Target, archaeal translation initiation factor 1A (possibly a single domain of it): MAYYKKRKNEPDEEHVRVILPNKNKGEVFGYIERKAGAYRMYVRCADGKVRMCRIPGAKRRRMWIRENDLVIIKPWELEEDTKGDIVHLYTKGQEANLRGRGFLKAFETEI

Starting antibody Fv, heavy and light variable domains: VH: DVQLQESGPSLVKPSQTLSLTCSVTGDSITSDDWSWIRKFPGNRLEYMGFVFLSGGVYYNPSLKSRISITRDTSKNQYYLDLNSVTTEDTATYYCANRYLNYWGQGTLVTVSA VL: DIVLTQSPATLSVTPGNSVSLSCRASQSLMEFLHWYQQKSHESPRLLIKYANILESGIPSRFSGSGSGTDFTLSINSVETEDFGMYFCQQSISRPYTFGGGTKLEIK

Structure prediction before any mutation:
């Protein structure tokens, strides 16, 4: 019935497990524009806002963030237009997957 | 060392399309976002738009529907097309990267009958 | 669109003296304000990025300060090569916009 050969050669796990921002929690995509400190950076977000975002302390050892990395931002409740937390870091393969599926059009004007 | 060079006509008649080429050397155009800037008589600068490294585009709303920015990665060139020009489009046109730390030399384009 | 207002429009100075150029924004830019120099018959040159970061290769007599809506470019001990146009430019919100410029000229 379920005929699948996906486990035959190599899994394409980036296409299967690409996490999306949770809109119900206000999460948005963002691109890292520049570092402002070791754990703080300016992020240009898909909603058109630039935010000073931090890596939460629990994630600091696991996130090796560079300029132009794609991330998920959780805006702060009190300063939601200007500040946020970085809650997820995408690989380049995951970014390419999201782009191919049309999720990054806010960073690419309509053609 | 990245270098940018504009080329194209210096004189365009009203109602025609202004077409310019930017040749990029020293880096691949797929490694950055690339823009067009113009400077009007009187020293007013306008950021016209850019092409993302992914191939998508952003256009200044002031130029809406008249502007097209495209690229040819095999020639390492990107292009400006500005339709339906008037004398108000007379300016010096520059190519640059998106964040404007690399600039071409600029080319004056005059729109005149 | 974010409006950047530069003042003064023209600034006359004797070489060796120091000057400050102002750029005021219609809304907060955070630190996303950049300064450019353009001499006669040359392309613009980036001097200061993100309000206060000196671009590589720019003399240390140039400095930038400010955040939010009020920004200043300072030139300590102006040299003859510094005369020309100076523009501020914001990159926080599209469309990116420029100030009207300040002309720095010899007194």

The site combines a strand surface, carrying target Glu33, Arg34, Tyr42, Arg44 and Val50, with a C-terminal stretch around target Phe107 and Glu108. The light loops and heavy CDR-H3 face the strands, while CDR-H2 faces the C-terminal stretch. Residues are numbered sequentially along each chain, not by an antibody scheme.

Every structure and outcome here is computed rather than measured. Each design makes one edit to the template, meaning the best design so far.

## Design 1: light position 92

Against the template, light Ile92 to Val likely loses on binding. In CDR-L3, Ile92 packs on target Val50 and hydrogen-bonds through its backbone to target Arg44. Valine is one carbon shorter and may reach Val50 less well, though the variant has no reliable pose to confirm this.

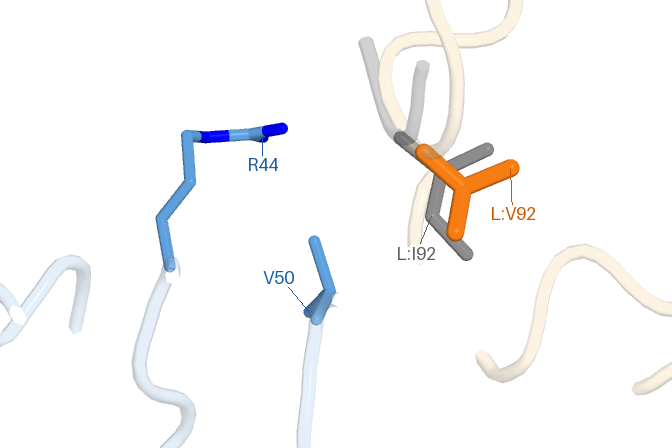
Light Ile92 to Val, with the old side chain gray, the new one orange, and target Arg44 and Val50 blue. The close-ups each come from a single predicted structure, whose polar contacts are dashed; only those that persist from model to model count as bonds in the text.

## Design 2: light position 92

The light Ile92 to Arg variant loses heavily on predicted affinity. Its placement is uncertain, but the edit plausibly trades a hydrophobic partner for target Val50 for a positive charge beside target Arg44.

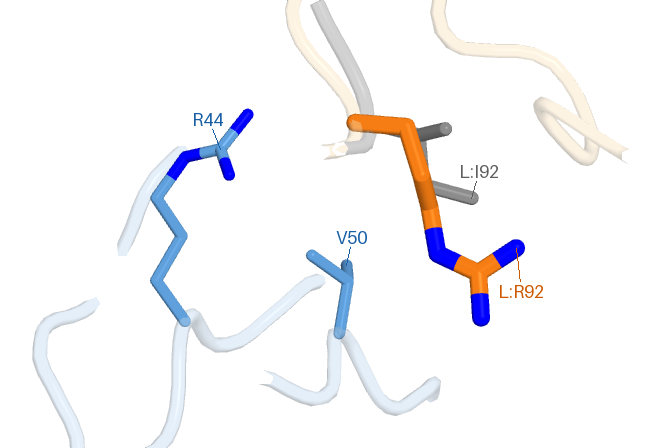
Light Ile92 to Arg, with target Arg44 and Val50.

## Design 3: heavy position 56

Heavy Gly56 to Ala is predicted to destabilize the complex. This CDR-H2 glycine only grazes target Glu108, and the variant cannot be placed with confidence. Contacts explain little here; the loop may need glycine's backbone freedom.

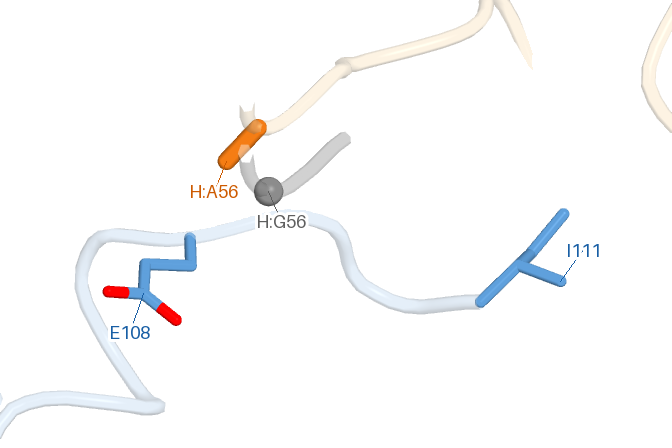
Heavy Gly56 to Ala, with target Glu108 and Ile111.

## Design 4: heavy position 58

Grafting heavy Tyr58 to Arg onto the template loosens its modelled grip on the target. Tyr58, also in CDR-H2, has no lasting target contact, and the variant's pose is uncertain, so contacts do not account for the loss.

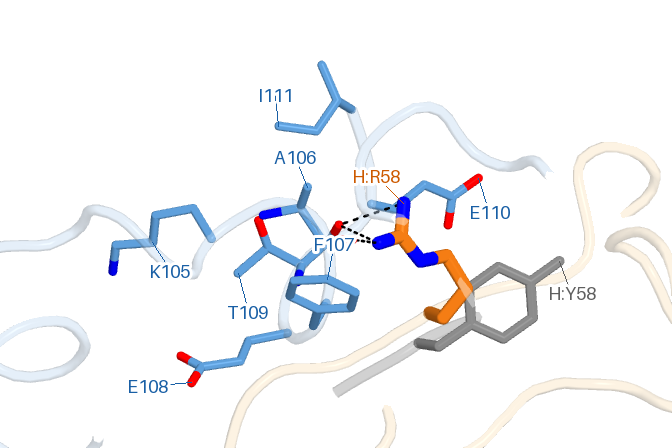
Heavy Tyr58 to Arg, with the target stretch from Lys105 to Ile111.

## Design 5: light position 32

With light Phe32 to His, predicted binding drops sharply. Phe32 in CDR-L1 packs against target Glu33, Tyr42 and Val50. No dependable pose emerges for histidine, whose smaller, polar ring probably suits this largely nonpolar packing poorly.

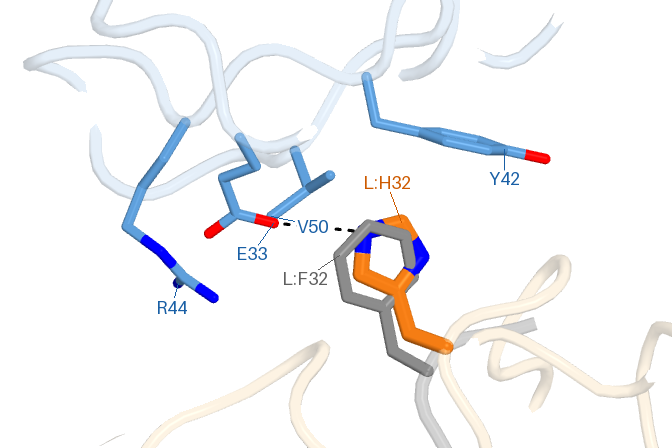
Light Phe32 to His, with target Glu33, Tyr42, Arg44 and Val50.

## Design 6: light position 32

Light Phe32 to Tyr is predicted to reduce affinity greatly, again without a trustworthy pose. Tyrosine adds only a hydroxyl to the ring that rests on target Glu33, Tyr42 and Val50. Together with histidine, this suggests a snug site that disfavors polar ring groups.

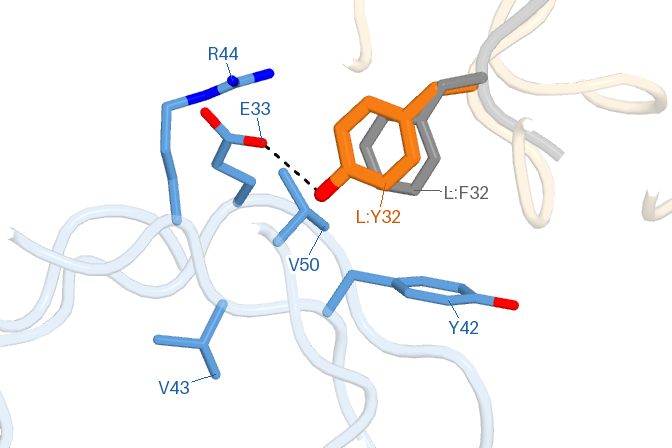
Light Phe32 to Tyr, with target Glu33, Tyr42, Val43, Arg44 and Val50.

## Design 7: heavy position 99

Heavy Tyr99 to Phe likely ties with the template on binding. Tyr99 in CDR-H3 packs on target Glu33, whereas phenylalanine holds no steady contact, so that packing seems to contribute little. The template keeps tyrosine.

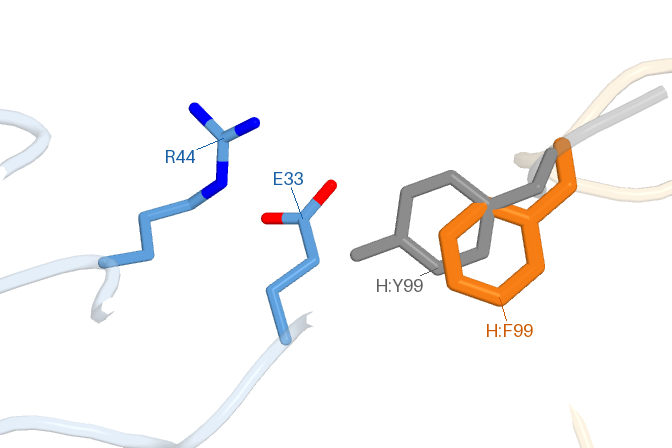
Heavy Tyr99 to Phe, with target Glu33 and Arg44.

## Design 8: light position 31

The light Glu31 to Arg variant loses by a wide margin on computed affinity. Glu31 in CDR-L1 forms a salt bridge with target Arg34, and both hydrogen-bonds to and packs on target Tyr42. The variant's pose is unresolved, but reversing the charge presumably removes the bridge and adds repulsion.

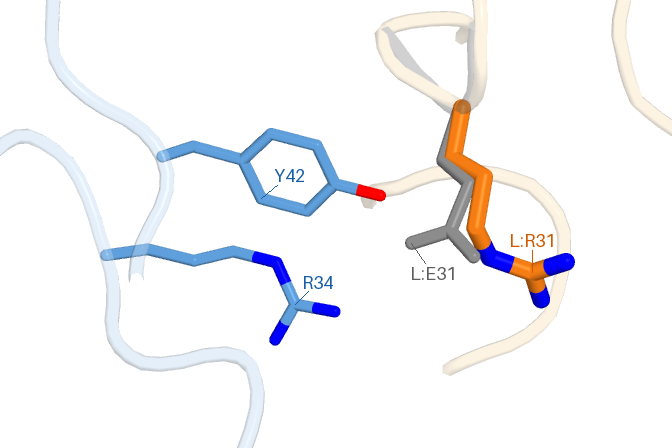
Light Glu31 to Arg, laid onto the earlier design's pose, with target Arg34 and Tyr42.

## Design 9: light position 92

Light Ile92 to Leu destabilizes the modelled complex and leaves the pose in doubt. Leucine matches isoleucine in size and hydrophobicity but branches farther from the backbone. Since valine and arginine also lose, the fit against target Val50 appears to depend on both length and branching.

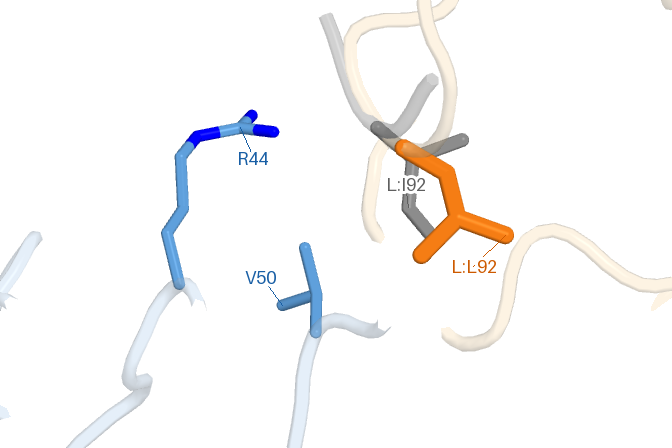
Light Ile92 to Leu, with target Arg44 and Val50.

## Design 10: light position 31

Grafting light Glu31 to Trp onto the template greatly loosens its predicted grip, and no convincing pose is found. Like arginine, tryptophan is bulkier than glutamate and lacks the carboxylate that engages target Arg34 and Tyr42, which may explain both losses.

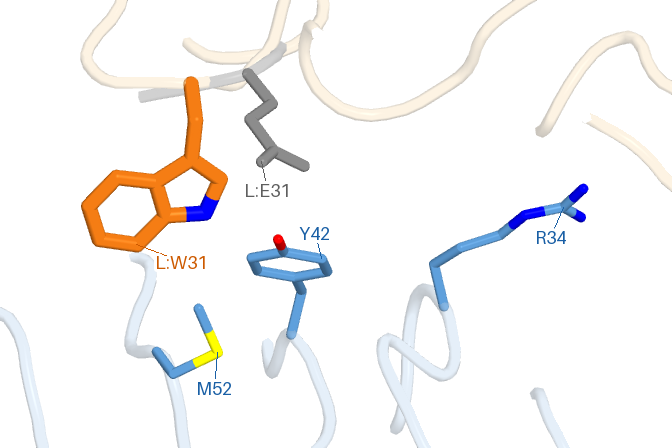
Light Glu31 to Trp, with target Arg34, Tyr42 and Met52.

## Design 11: heavy position 52

With heavy Phe52 to Met, predicted binding goes up. Both side chains pack from CDR-H2 onto target Phe107 and Glu108, so no new partner explains the gain. Flexible, nonpolar methionine may settle against them more easily than a ring does. This design becomes the template.

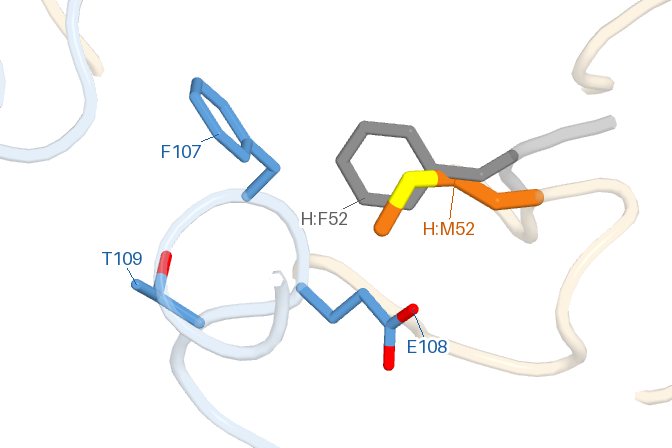
Heavy Phe52 to Met, with target Phe107, Glu108 and Thr109.

## Design 12: heavy position 53

Heavy Leu53 to Ser is predicted to preserve the template's affinity. Neither side chain at this CDR-H2 position touches the target consistently, which fits the tie. Leucine stays.

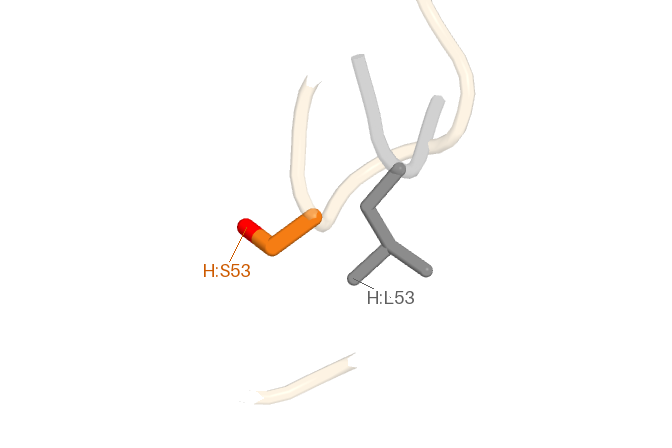
Heavy Leu53 to Ser, with no target residue close enough to draw.

## Design 13: heavy position 57

Against the template, heavy Val57 to Ile likely ties on binding. Val57 in CDR-H2 brushes target Glu108, Thr109 and Glu110, while isoleucine makes backbone-to-backbone hydrogen bonds with Glu108 and Glu110. These bonds bring no clear net gain, and the edit is not kept.

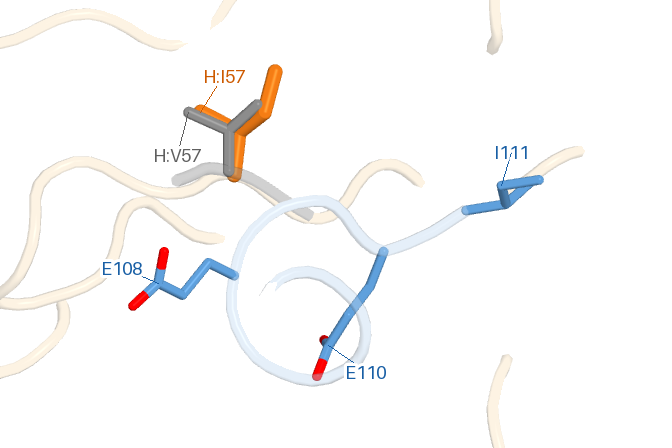
Heavy Val57 to Ile, with target Glu108, Glu110 and Ile111.

## Design 14: heavy position 99

The heavy Tyr99 to Lys variant wins on predicted affinity. In this template, tyrosine only skims target Glu33. Lysine packs on Glu33, hydrogen-bonds to its backbone and forms a salt bridge with target Glu67. Heavy Arg98 also loses its close, like-charge approach to target Arg44.

A long, positive side chain seems to use this acidic patch in a way neither aromatic ring can. Lys99 joins Met52 in the template.

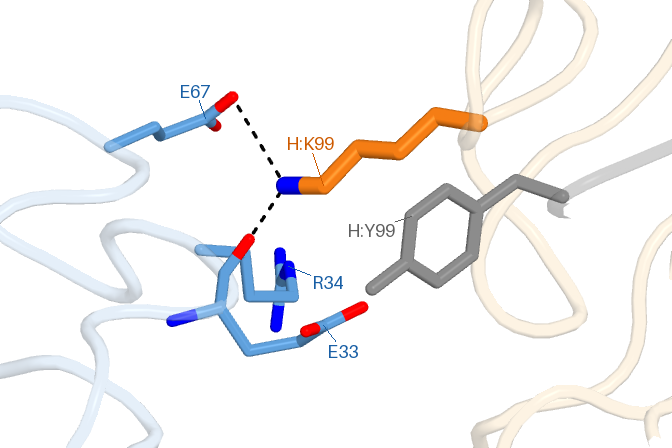
Heavy Tyr99 to Lys, with target Glu33, Arg34 and Glu67.

## Design 15: heavy position 53

Heavy Leu53 to Ser, now on the template carrying Lys99, is predicted to stabilize the complex. Here leucine packs on target Asn68 and Lys92, whereas serine just grazes Lys92. A small polar group may relieve crowding against these polar residues.

The same edit ties in design 12, where the position is out of contact, so an edit's value can depend on its background. Ser53 is carried forward.

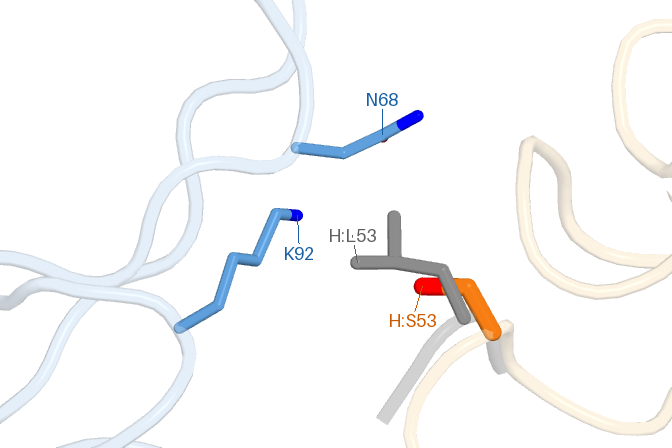
Heavy Leu53 to Ser, with target Asn68 and Lys92.

## Design 16: heavy position 99

Grafting heavy Lys99 to Pro onto the template severely loosens its computed grip. Proline keeps neither the hydrogen bond to target Glu33 nor the bridge to target Glu67, and the pose shifts. Light Met30 gains packing on target Thr82, but CDR-H2 loses backbone hydrogen bonds from Gly55 to target Arg99 and from Val57 and Tyr59 to target Thr109. Beyond removing the charge, proline may distort CDR-H3.

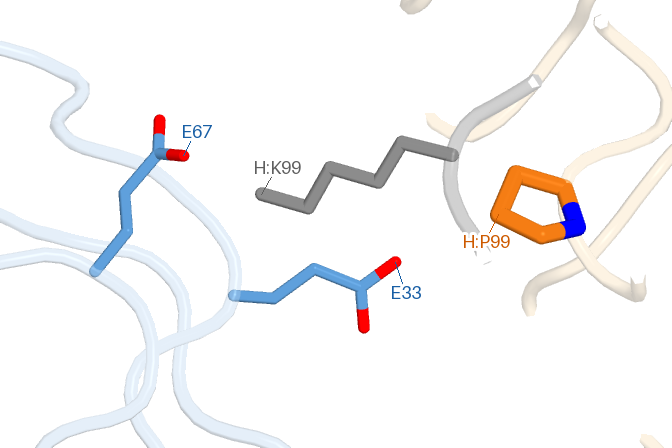
Heavy Lys99 to Pro, with target Glu33 and Glu67.

## Design 17: heavy position 52

With heavy Met52 to His, predicted binding falls steeply. Methionine now touches target Phe107 and Glu108 only lightly, and histidine has no steady contact. Heavy Gly55 loses its bond to target Arg99, and heavy Tyr59 loses both its bond and its packing with target Thr109. A flexible, nonpolar residue may help seat the whole loop better than either ring.

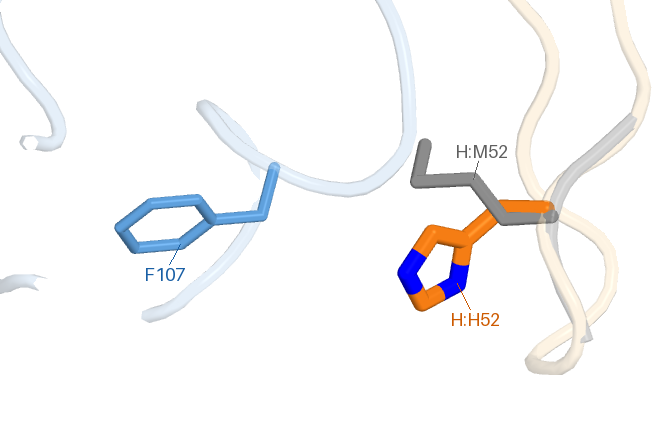
Heavy Met52 to His, with the old binder laid onto the new pose and target Phe107 drawn.

## What the target wants

The best design overall is design 15, which carries heavy Phe52 to Met, Leu53 to Ser and Tyr99 to Lys. It is predicted to bind far better than the start, with a confidently modelled interface.

Its sequence: VH: DVQLQESGPSLVKPSQTLSLTCSVTGDSITSDDWSWIRKFPGNRLEYMGFVMSSGGVYYNPSLKSRISITRDTSKNQYYLDLNSVTTEDTATYYCANRKLNYWGQGTLVTVSA VL: DIVLTQSPATLSVTPGNSVSLSCRASQSLMEFLHWYQQKSHESPRLLIKYANILESGIPSRFSGSGSGTDFTLSINSVETEDFGMYFCQQSISRPYTFGGGTKLEIK

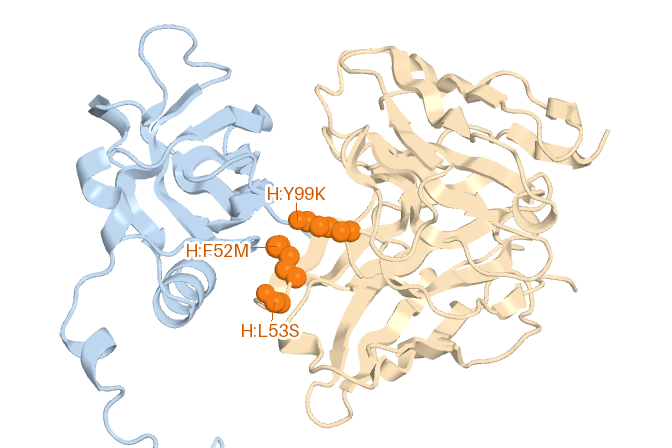
The final complex, with the target pale blue, the binder pale orange and the side chains that differ from the start as orange spheres.

On the target's strands, the predictions favor keeping the light chain's chemistry. That means nonpolar Phe32 against target Glu33, Tyr42 and Val50, and Ile92 against Val50, with the backbones of light Ser91 and Ile92 bonding to target Arg44. They also favor acidic light Glu31, which retains its hydrogen bond to target Tyr42 in the final model, though not its initial salt bridge.

In CDR-H3 they favor positive charge: heavy Lys99 pairs with target Glu67, and heavy Arg98, never itself edited, pairs with target Glu33. In CDR-H2 they favor flexible Met52, glycine at 56, tyrosine at 58 and, once Lys99 is present, small Ser53. This loop holds target Arg99 and Thr109 largely through backbone hydrogen bonds.

The predictions argue against polar rings at light 32 or heavy 52, bulky or positive residues at light 31, and proline at heavy 99. At light 92, even isoleucine's close relatives are disfavored.